# Designing a minibinder against a xylose isomerase-like TIM barrel protein

The surface covered by this binder consists of an exposed β-strand and the helices and loops around it. It belongs to a xylose isomerase-like TIM barrel domain-containing protein from Candidatus Colimorpha enterica, and the sequence shown may be just one domain. All structures and effects on binding here came from computer prediction, not laboratory measurement.

Target: MTKYAEQKGIVTCTENHGYFSQDADRVEKIIDGVGEDNFGSLVDFGNFLCADGDPVKSVGLLAQYARHAHAKDFYYKPGYLDNPGEQWFQNRNGNYLKGTIIGHGVVPIRQCINILRKNGYDGYVTVEFEGYEDRLDAIRIGISNLKRFMAE

Starting binder, 94 residues: DDDVEVDFFGFGEGQQGDDDDDDDISIFLEQDDDDPNRFRVRVLDEDGNVRLRIDFHESNAVLSDDILVVRLDDDVVAIFDLERAQFWFAVKVQ

Here is the predicted structure of the unmutated complex.
Amino acid sequence: MTKYAEQKGIVTCTENHGYFSQDADRVEKIIDGVGEDNFGSLVDFGNFLCADGDPVKSVGLLAQYARHAHAKDFYYKPGYLDNPGEQWFQNRNGNYLKGTIIGHGVVPIRQCINILRKNGYDGYVTVEFEGYEDRLDAIRIGISNLKRFMAE
Amino acid sequence: DDDVEVDFFGFGEGQQGDDDDDDDISIFLEQDDDDPNRFRVRVLDEDGNVRLRIDFHESNAVLSDDILVVRLDDDVVAIFDLERAQFWFAVKVQ
């Protein structure tokens, strides 16, 4: 028994005559891209830091193959400095990362977006958050930052 | 006439969890009592407080296999997995 069992009228959304609902392939691609990690078809701006990769260089190499994109941001602390403790994790080279709101960390989100755009990517960038701030605040702020970065 | 209205409710007290803010959330989709072409999706926290509400016209949404996708504006979509009580937002590259 699911918490939406009392819902009704869901079938009426299937009239599918609006702009968005008439592009079933586009909707399917959005659904397939959410939460998915496909090598060569998904570009996550922040995940390159887990192996000390340069997000800009890595996006530049992969952008022509991208079918899905995720935006994720991190704070970074070099591993030769004191271990910050709780909420932080070490990446593969012993440097420290902590997830945060898109635009608040060290990932050059705007530049990554521009590289995707230059390579003809016309899809969506999923808002990812792996930090400890309030999730809905982080999402709202992240959307605002992504829109601003795209307009600048 | 707004076809979509999005409300984020309340700021948390800066809770520090071990990861997953969507543990114990509930997602409800309902039809408007007065307009059969309008719907409302709400995300509630474990205390029953509404944290996100989206009111939308059906022309801005698709529901398939318990996945609801709502177009919020020209650039932003919200995605709801109603079965697993998970959600995401995505921004179109312009």

At the start, the binder's strand 8 paired with the target's strand through backbone hydrogen bonds, from Phe89 to target Val127 and from Val91 to target Val125. Each step was compared with the working design, meaning the best one up to that point.

## 1. L82F and F87V

For the L82F/F87V variant, the predicted strength of binding shrank. The binder's Phe87, on strand 8, had rested against target Arg135, Leu136 and Ile139, with its backbone hydrogen-bonded to Arg135. Loop residue Leu82 had touched target Tyr4. Neither replacement kept a stable contact, and the binder shifted. Valine may be too short to stand in for the ring, though either substitution could have contributed. Both were dropped.

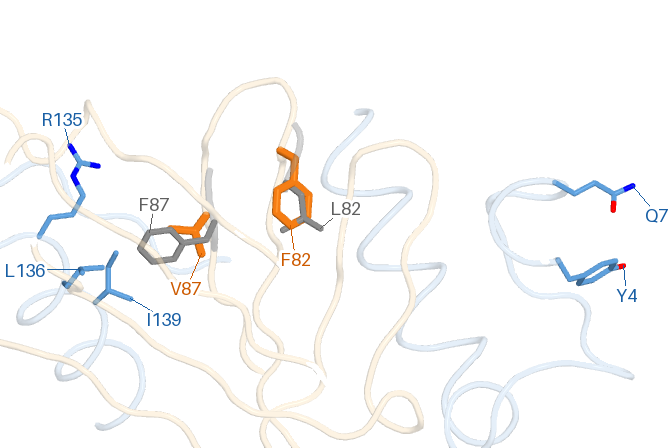
F87V and L82F near target Tyr4, Arg135, Leu136 and Ile139, with old side chains gray, new ones orange and target residues blue. Dashes in these pictures mark polar contacts in a single prediction; only those that persist from model to model count as bonds in the text.

## 2. F11K and Q94E

Computed for F11K with Q94E: essentially unaltered binding. The binder's loop residue Phe11 had lain against target Asp137 and Arg140, whereas lysine only grazed target Asp134. At the binder's tail, Glu94 kept the hydrogen bond to target Arg117, which uses the binder's backbone and so needs no particular side chain. The pair was not kept.

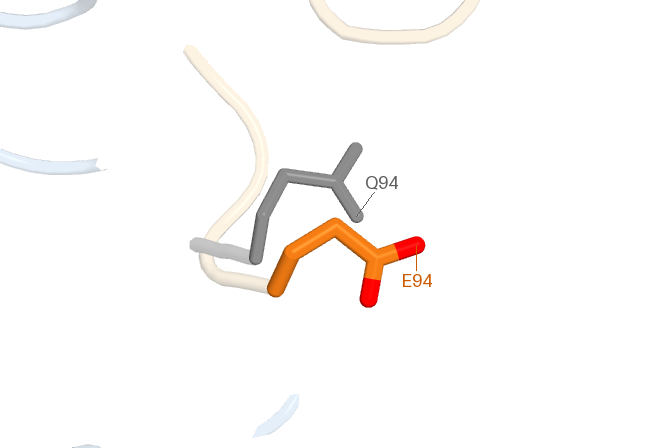
Q94E, with no target residue near enough to be drawn.

## 3. F28K and V93M

Binding under F28K and V93M was predicted to improve. Binder position 28, on strand 2, had no lasting target contact either way. Just past strand 8, Val93 had touched target Arg117 and Tyr121. The longer, flexible methionine also reached target Ile113, Leu116, Asp122 and Val125, while keeping the backbone bond to Gly123.

The binder also moved, bringing the backbones of its Phe11 and Gly12 into hydrogen bonds with target Asp134 and giving up a salt bridge to target Arg135. Fuller packing may have helped, but this step could not separate the substitutions. The variant became the working design.

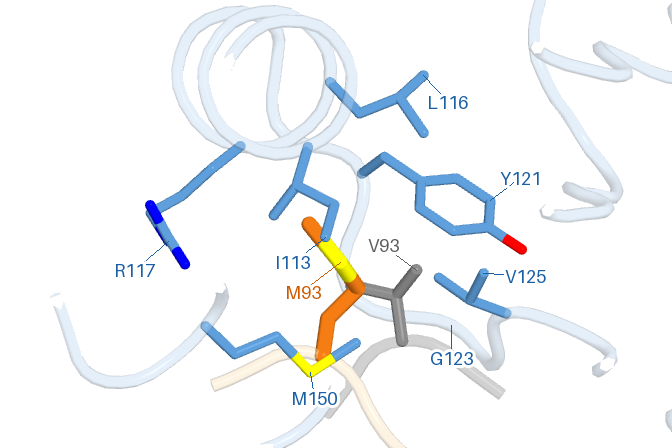
V93M among target Ile113, Leu116, Arg117, Tyr121 and Val125.

## 4. F87E and M93V

With F87E and M93V, modelled binding strength fell sharply. The binder's Glu87 formed a salt bridge with target Arg135 but no longer covered Leu136, and Val93 retreated to target Arg117 and Tyr121. The binder shifted and lost its hydrogen bonds to target Asp134. The new charge pair apparently could not make up for the lost packing, and the variant was discarded.

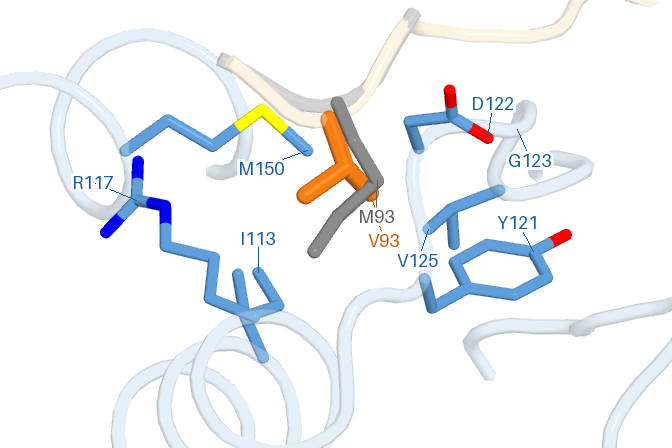
M93V beside target Ile113, Arg117, Tyr121 and Val125.

## 5. V91G and M93R

The calculation for V91G with M93R gave much weaker binding. No reliable bound arrangement emerged, so the new contacts are unknown. The binder's Val91 had sat against target Ile143, Leu146 and Met150. Glycine removes that side chain and tends to destabilize strands, while arginine at 93 would bring a positive charge toward a largely nonpolar patch beside target Arg117. Either could explain the result, and neither was retained.

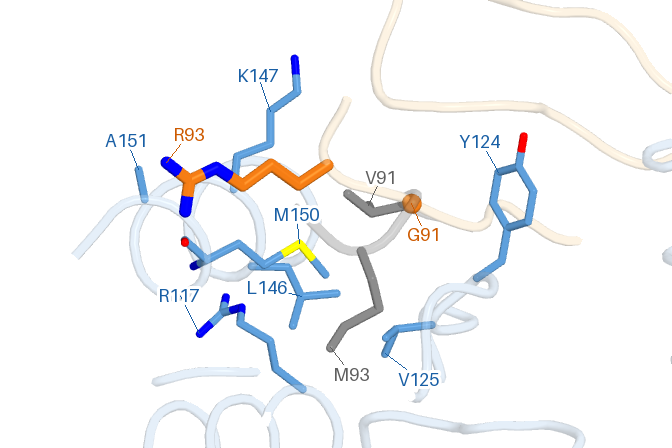
V91G and M93R laid onto the earlier pose, near target Arg117, Val125, Leu146 and Met150.

## 6. L52I and D73N

Under L52I and D73N, expected binding was impaired. On binder strand 4, isoleucine touched target Leu136 just as leucine had. Neutral Asn73, in a binder loop, lost the salt bridge to target Lys147, although the binder's Asp75 took up a similar one. The hydrogen bonds to target Asp134 also disappeared, as did Phe87's contact with target Leu136, so the missing charge may not be the whole explanation. The working design stayed unchanged.

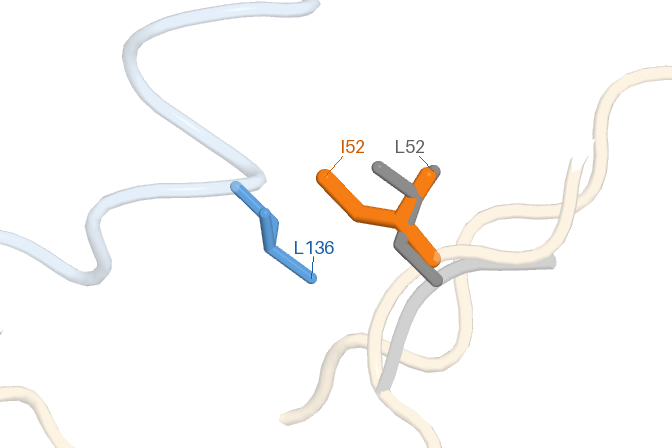
L52I next to target Leu136.

## 7. Q16R and F87I

For the Q16R/F87I variant, predicted binding strength dropped steeply. The binder's loop residue Gln16 had touched target Tyr132, but arginine found no stable partner. Ile87 only brushed target Arg135, and the shifted binder lost its bonds to target Asp134. As with valine, a branched aliphatic side chain seemed a poor replacement for the flat ring, although Q16R may share the blame. Both were set aside.

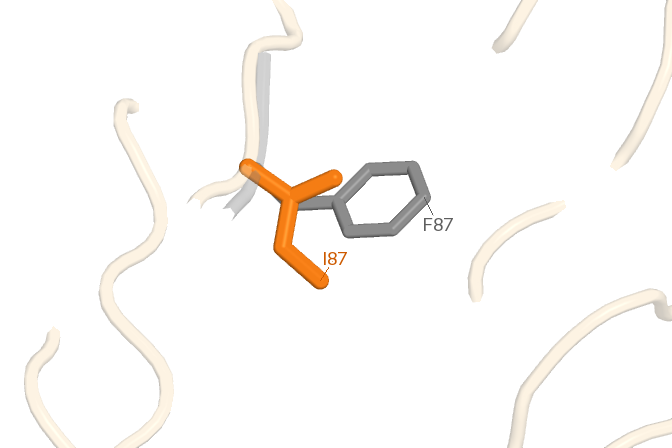
F87I, with the old binder laid onto the new pose and no target residue within drawing range.

## 8. D21E and L52Y

Computed for D21E with L52Y: far weaker binding. Binder loop position 21 had no persistent target contact before or after. Tyr52 lost leucine's contact with target Leu136, and the binder moved, breaking Phe11's bond to target Asp134. A bulky, partly polar ring may not fit where leucine did. The pair was dropped.

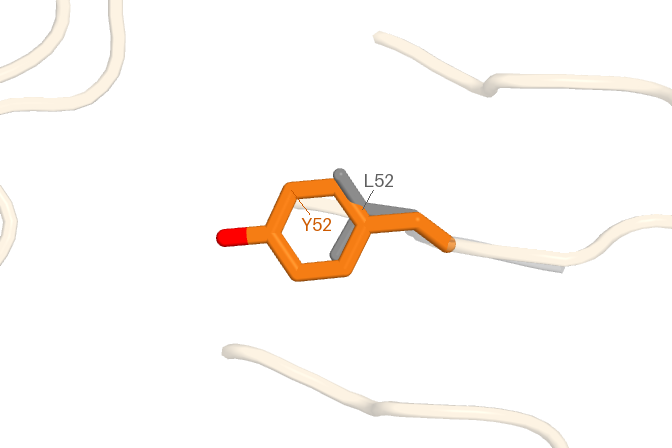
L52Y, with the old binder placed on the new pose and no target residue close enough to show.

## 9. V77I and R84N

Binding under V77I and R84N was roughly preserved in the model. On binder strand 7, Ile77 kept the contact with target Tyr124 and also reached Ile30. Loop residue Asn84 lost arginine's salt bridge to target Asp23, but also removed a positive charge from beside target Arg26. The binder shifted, trading other contacts with target Ile30 for ones with Tyr19 and Phe20. These effects may have cancelled, and the variant was not adopted.

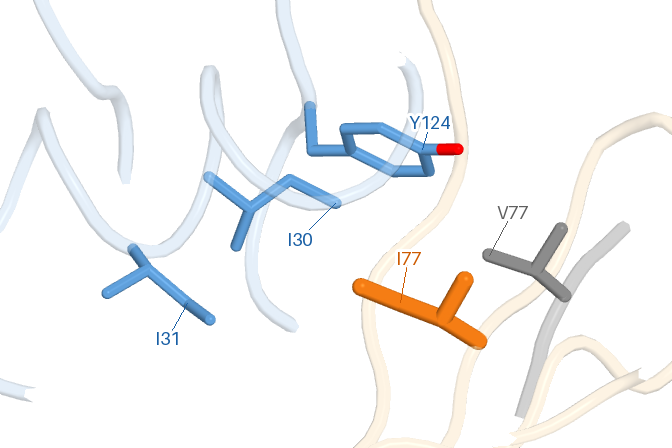
V77I near target Ile30, Ile31 and Tyr124.

## 10. V77L and M93F

With V77L and M93F, the computed strength of binding declined greatly. The binder's Leu77 still touched target Tyr124, and Phe93 kept methionine's partners apart from target Asp122. Those local contacts hardly explain the result. However, the binder shifted and lost its bonds to target Asp134, perhaps because a rigid ring is harder to accommodate at 93. Neither substitution went forward.

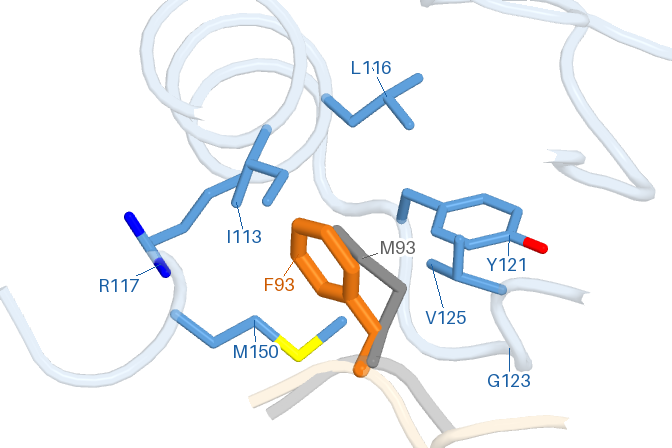
M93F among target Ile113, Leu116, Arg117, Tyr121 and Val125.

## 11. E30D and M93V

The prediction for E30D with M93V was about the same binding. Binder position 30, on strand 2, made no stable target contact in either form. Val93 kept only its packing against target Tyr121 and its backbone bond to Gly123. Methionine's extra reach therefore looked dispensable here, which cautions against crediting it alone for step 3 and points toward F87E as the main problem in step 4. The working design kept Glu30 and Met93.

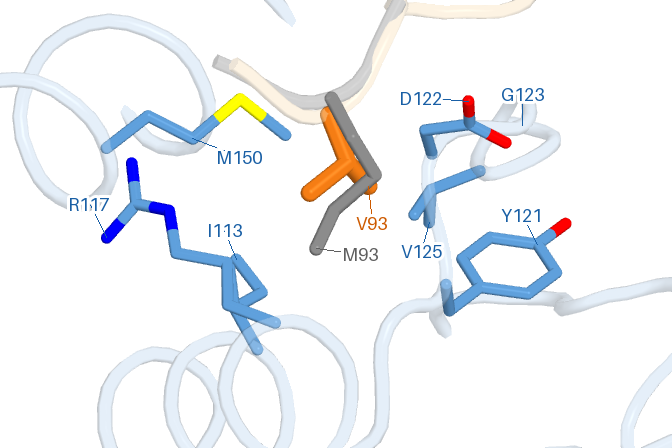
M93V near target Ile113, Arg117, Tyr121 and Val125.

## 12. F8W and D75S

Under F8W and D75S, predicted binding improved. On binder strand 1, Phe8 had touched only target Leu136 in the working design. Tryptophan extended along the same helix to Ile139, Arg140 and Ile143. Loop residue Ser75 merely skimmed target Tyr124 and Lys147, as aspartate had. The broad indole ring covering more nonpolar surface is the likelier cause, though it was not tested alone. This became the working design.

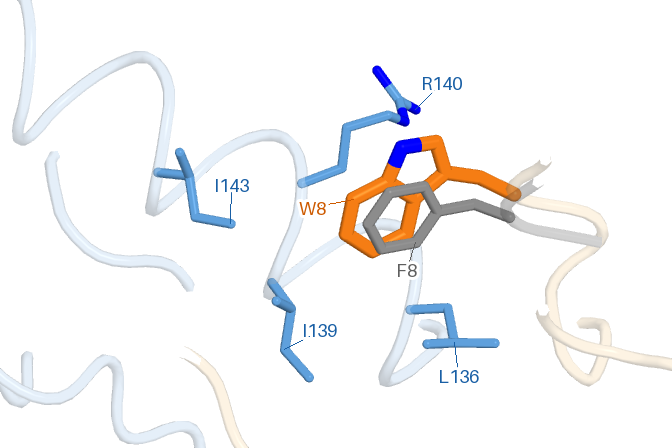
F8W against target Leu136, Ile139, Arg140 and Ile143.

## 13. F39W and S59D

For the F39W/S59D variant, modelled binding strength decreased. Neither binder position, 39 on strand 3 or 59 in a loop, held a target contact before or after. Elsewhere, the binder's Phe11 and Leu52 left target Leu136, and Gly12 lost its bond to target Asp134. The effect was presumably indirect, and the pair was discarded.

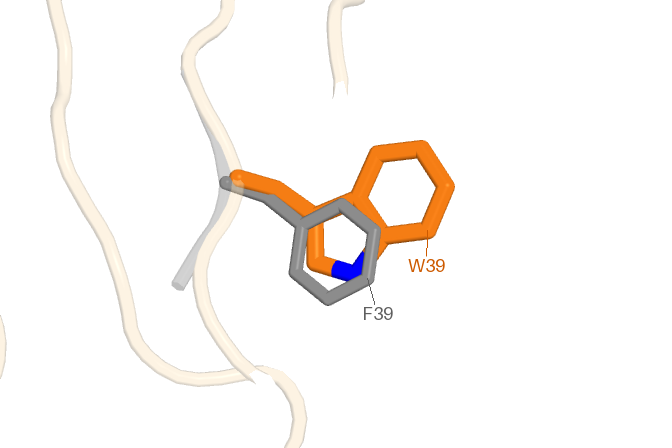
F39W, with no target residue near enough to appear.

## 14. Q86S and F87Y

Computed for Q86S with F87Y: weaker binding. Position 86 on binder strand 8 had no lasting target contact either way. Tyr87 kept phenylalanine's contacts and added a hydrogen bond to target Arg135, yet the binder's Phe11 and Gly12 lost their bonds to target Asp134. The added hydroxyl may have disturbed that neighboring arrangement, though Q86S cannot be ruled out. Neither was kept.

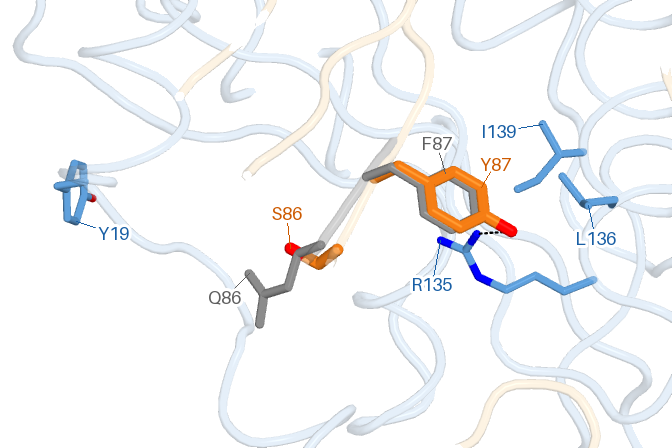
F87Y and Q86S near target Tyr19, Arg135, Leu136 and Ile139.

## 15. F39W and E46K

Binding under F39W and E46K was predicted to stay about level. Neither the binder's Trp39 nor its loop residue Lys46 engaged the target, just like the residues they replaced, although binder Asp22 regained a salt bridge to target Arg135. Tryptophan's tolerance here suggests that S59D, or its combination with F39W, caused the loss in step 13. The working design was unchanged.

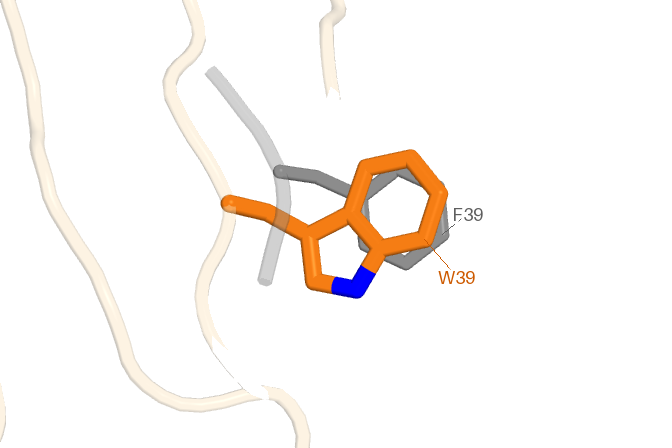
F39W, again with no target residue within drawing range.

## What this target wants from a binder

The best design came from step 12 and carried F8W, F28K, D75S and V93M. It was predicted to bind far better than the start, with a confidently modelled interface.

Final binder: DDDVEVDWFGFGEGQQGDDDDDDDISIKLEQDDDDPNRFRVRVLDEDGNVRLRIDFHESNAVLSDDILVVRLDDSVVAIFDLERAQFWFAVKMQ

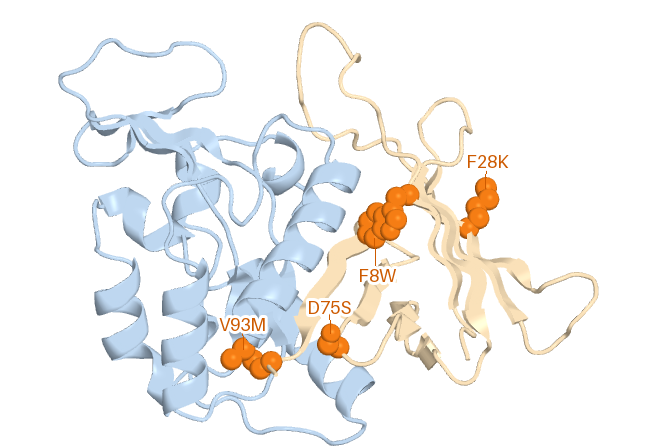
The whole final complex, with the target pale blue, the binder pale orange and side chains that differ from the start as orange spheres.

The predictions favor a binder strand paired with the target's exposed strand, with nonpolar side chains covering the adjacent helix. Binder Phe89 and Val91 did both jobs, packing across target Ile139, Ile143, Leu146 and Met150. The same helix favored a broad aromatic at binder position 8, with Leu52 and Phe87 against target Leu136. Variants with valine, isoleucine, glutamate or tyrosine at 87 all fared worse, though each carried a second substitution.

At binder position 93, the predictions favor methionine or valine, while the phenylalanine and arginine variants did poorly. Acidic Asp73 opposite target Lys147 also looks worth keeping.

The models argue against glycine at binder position 91, a bulky ring at 52, and giving up packing for a new salt bridge. They also favor leaving the binder's Phe11–Gly12 backbone bonded to target Asp134: once those bonds had formed, their loss repeatedly accompanied weaker predicted binding.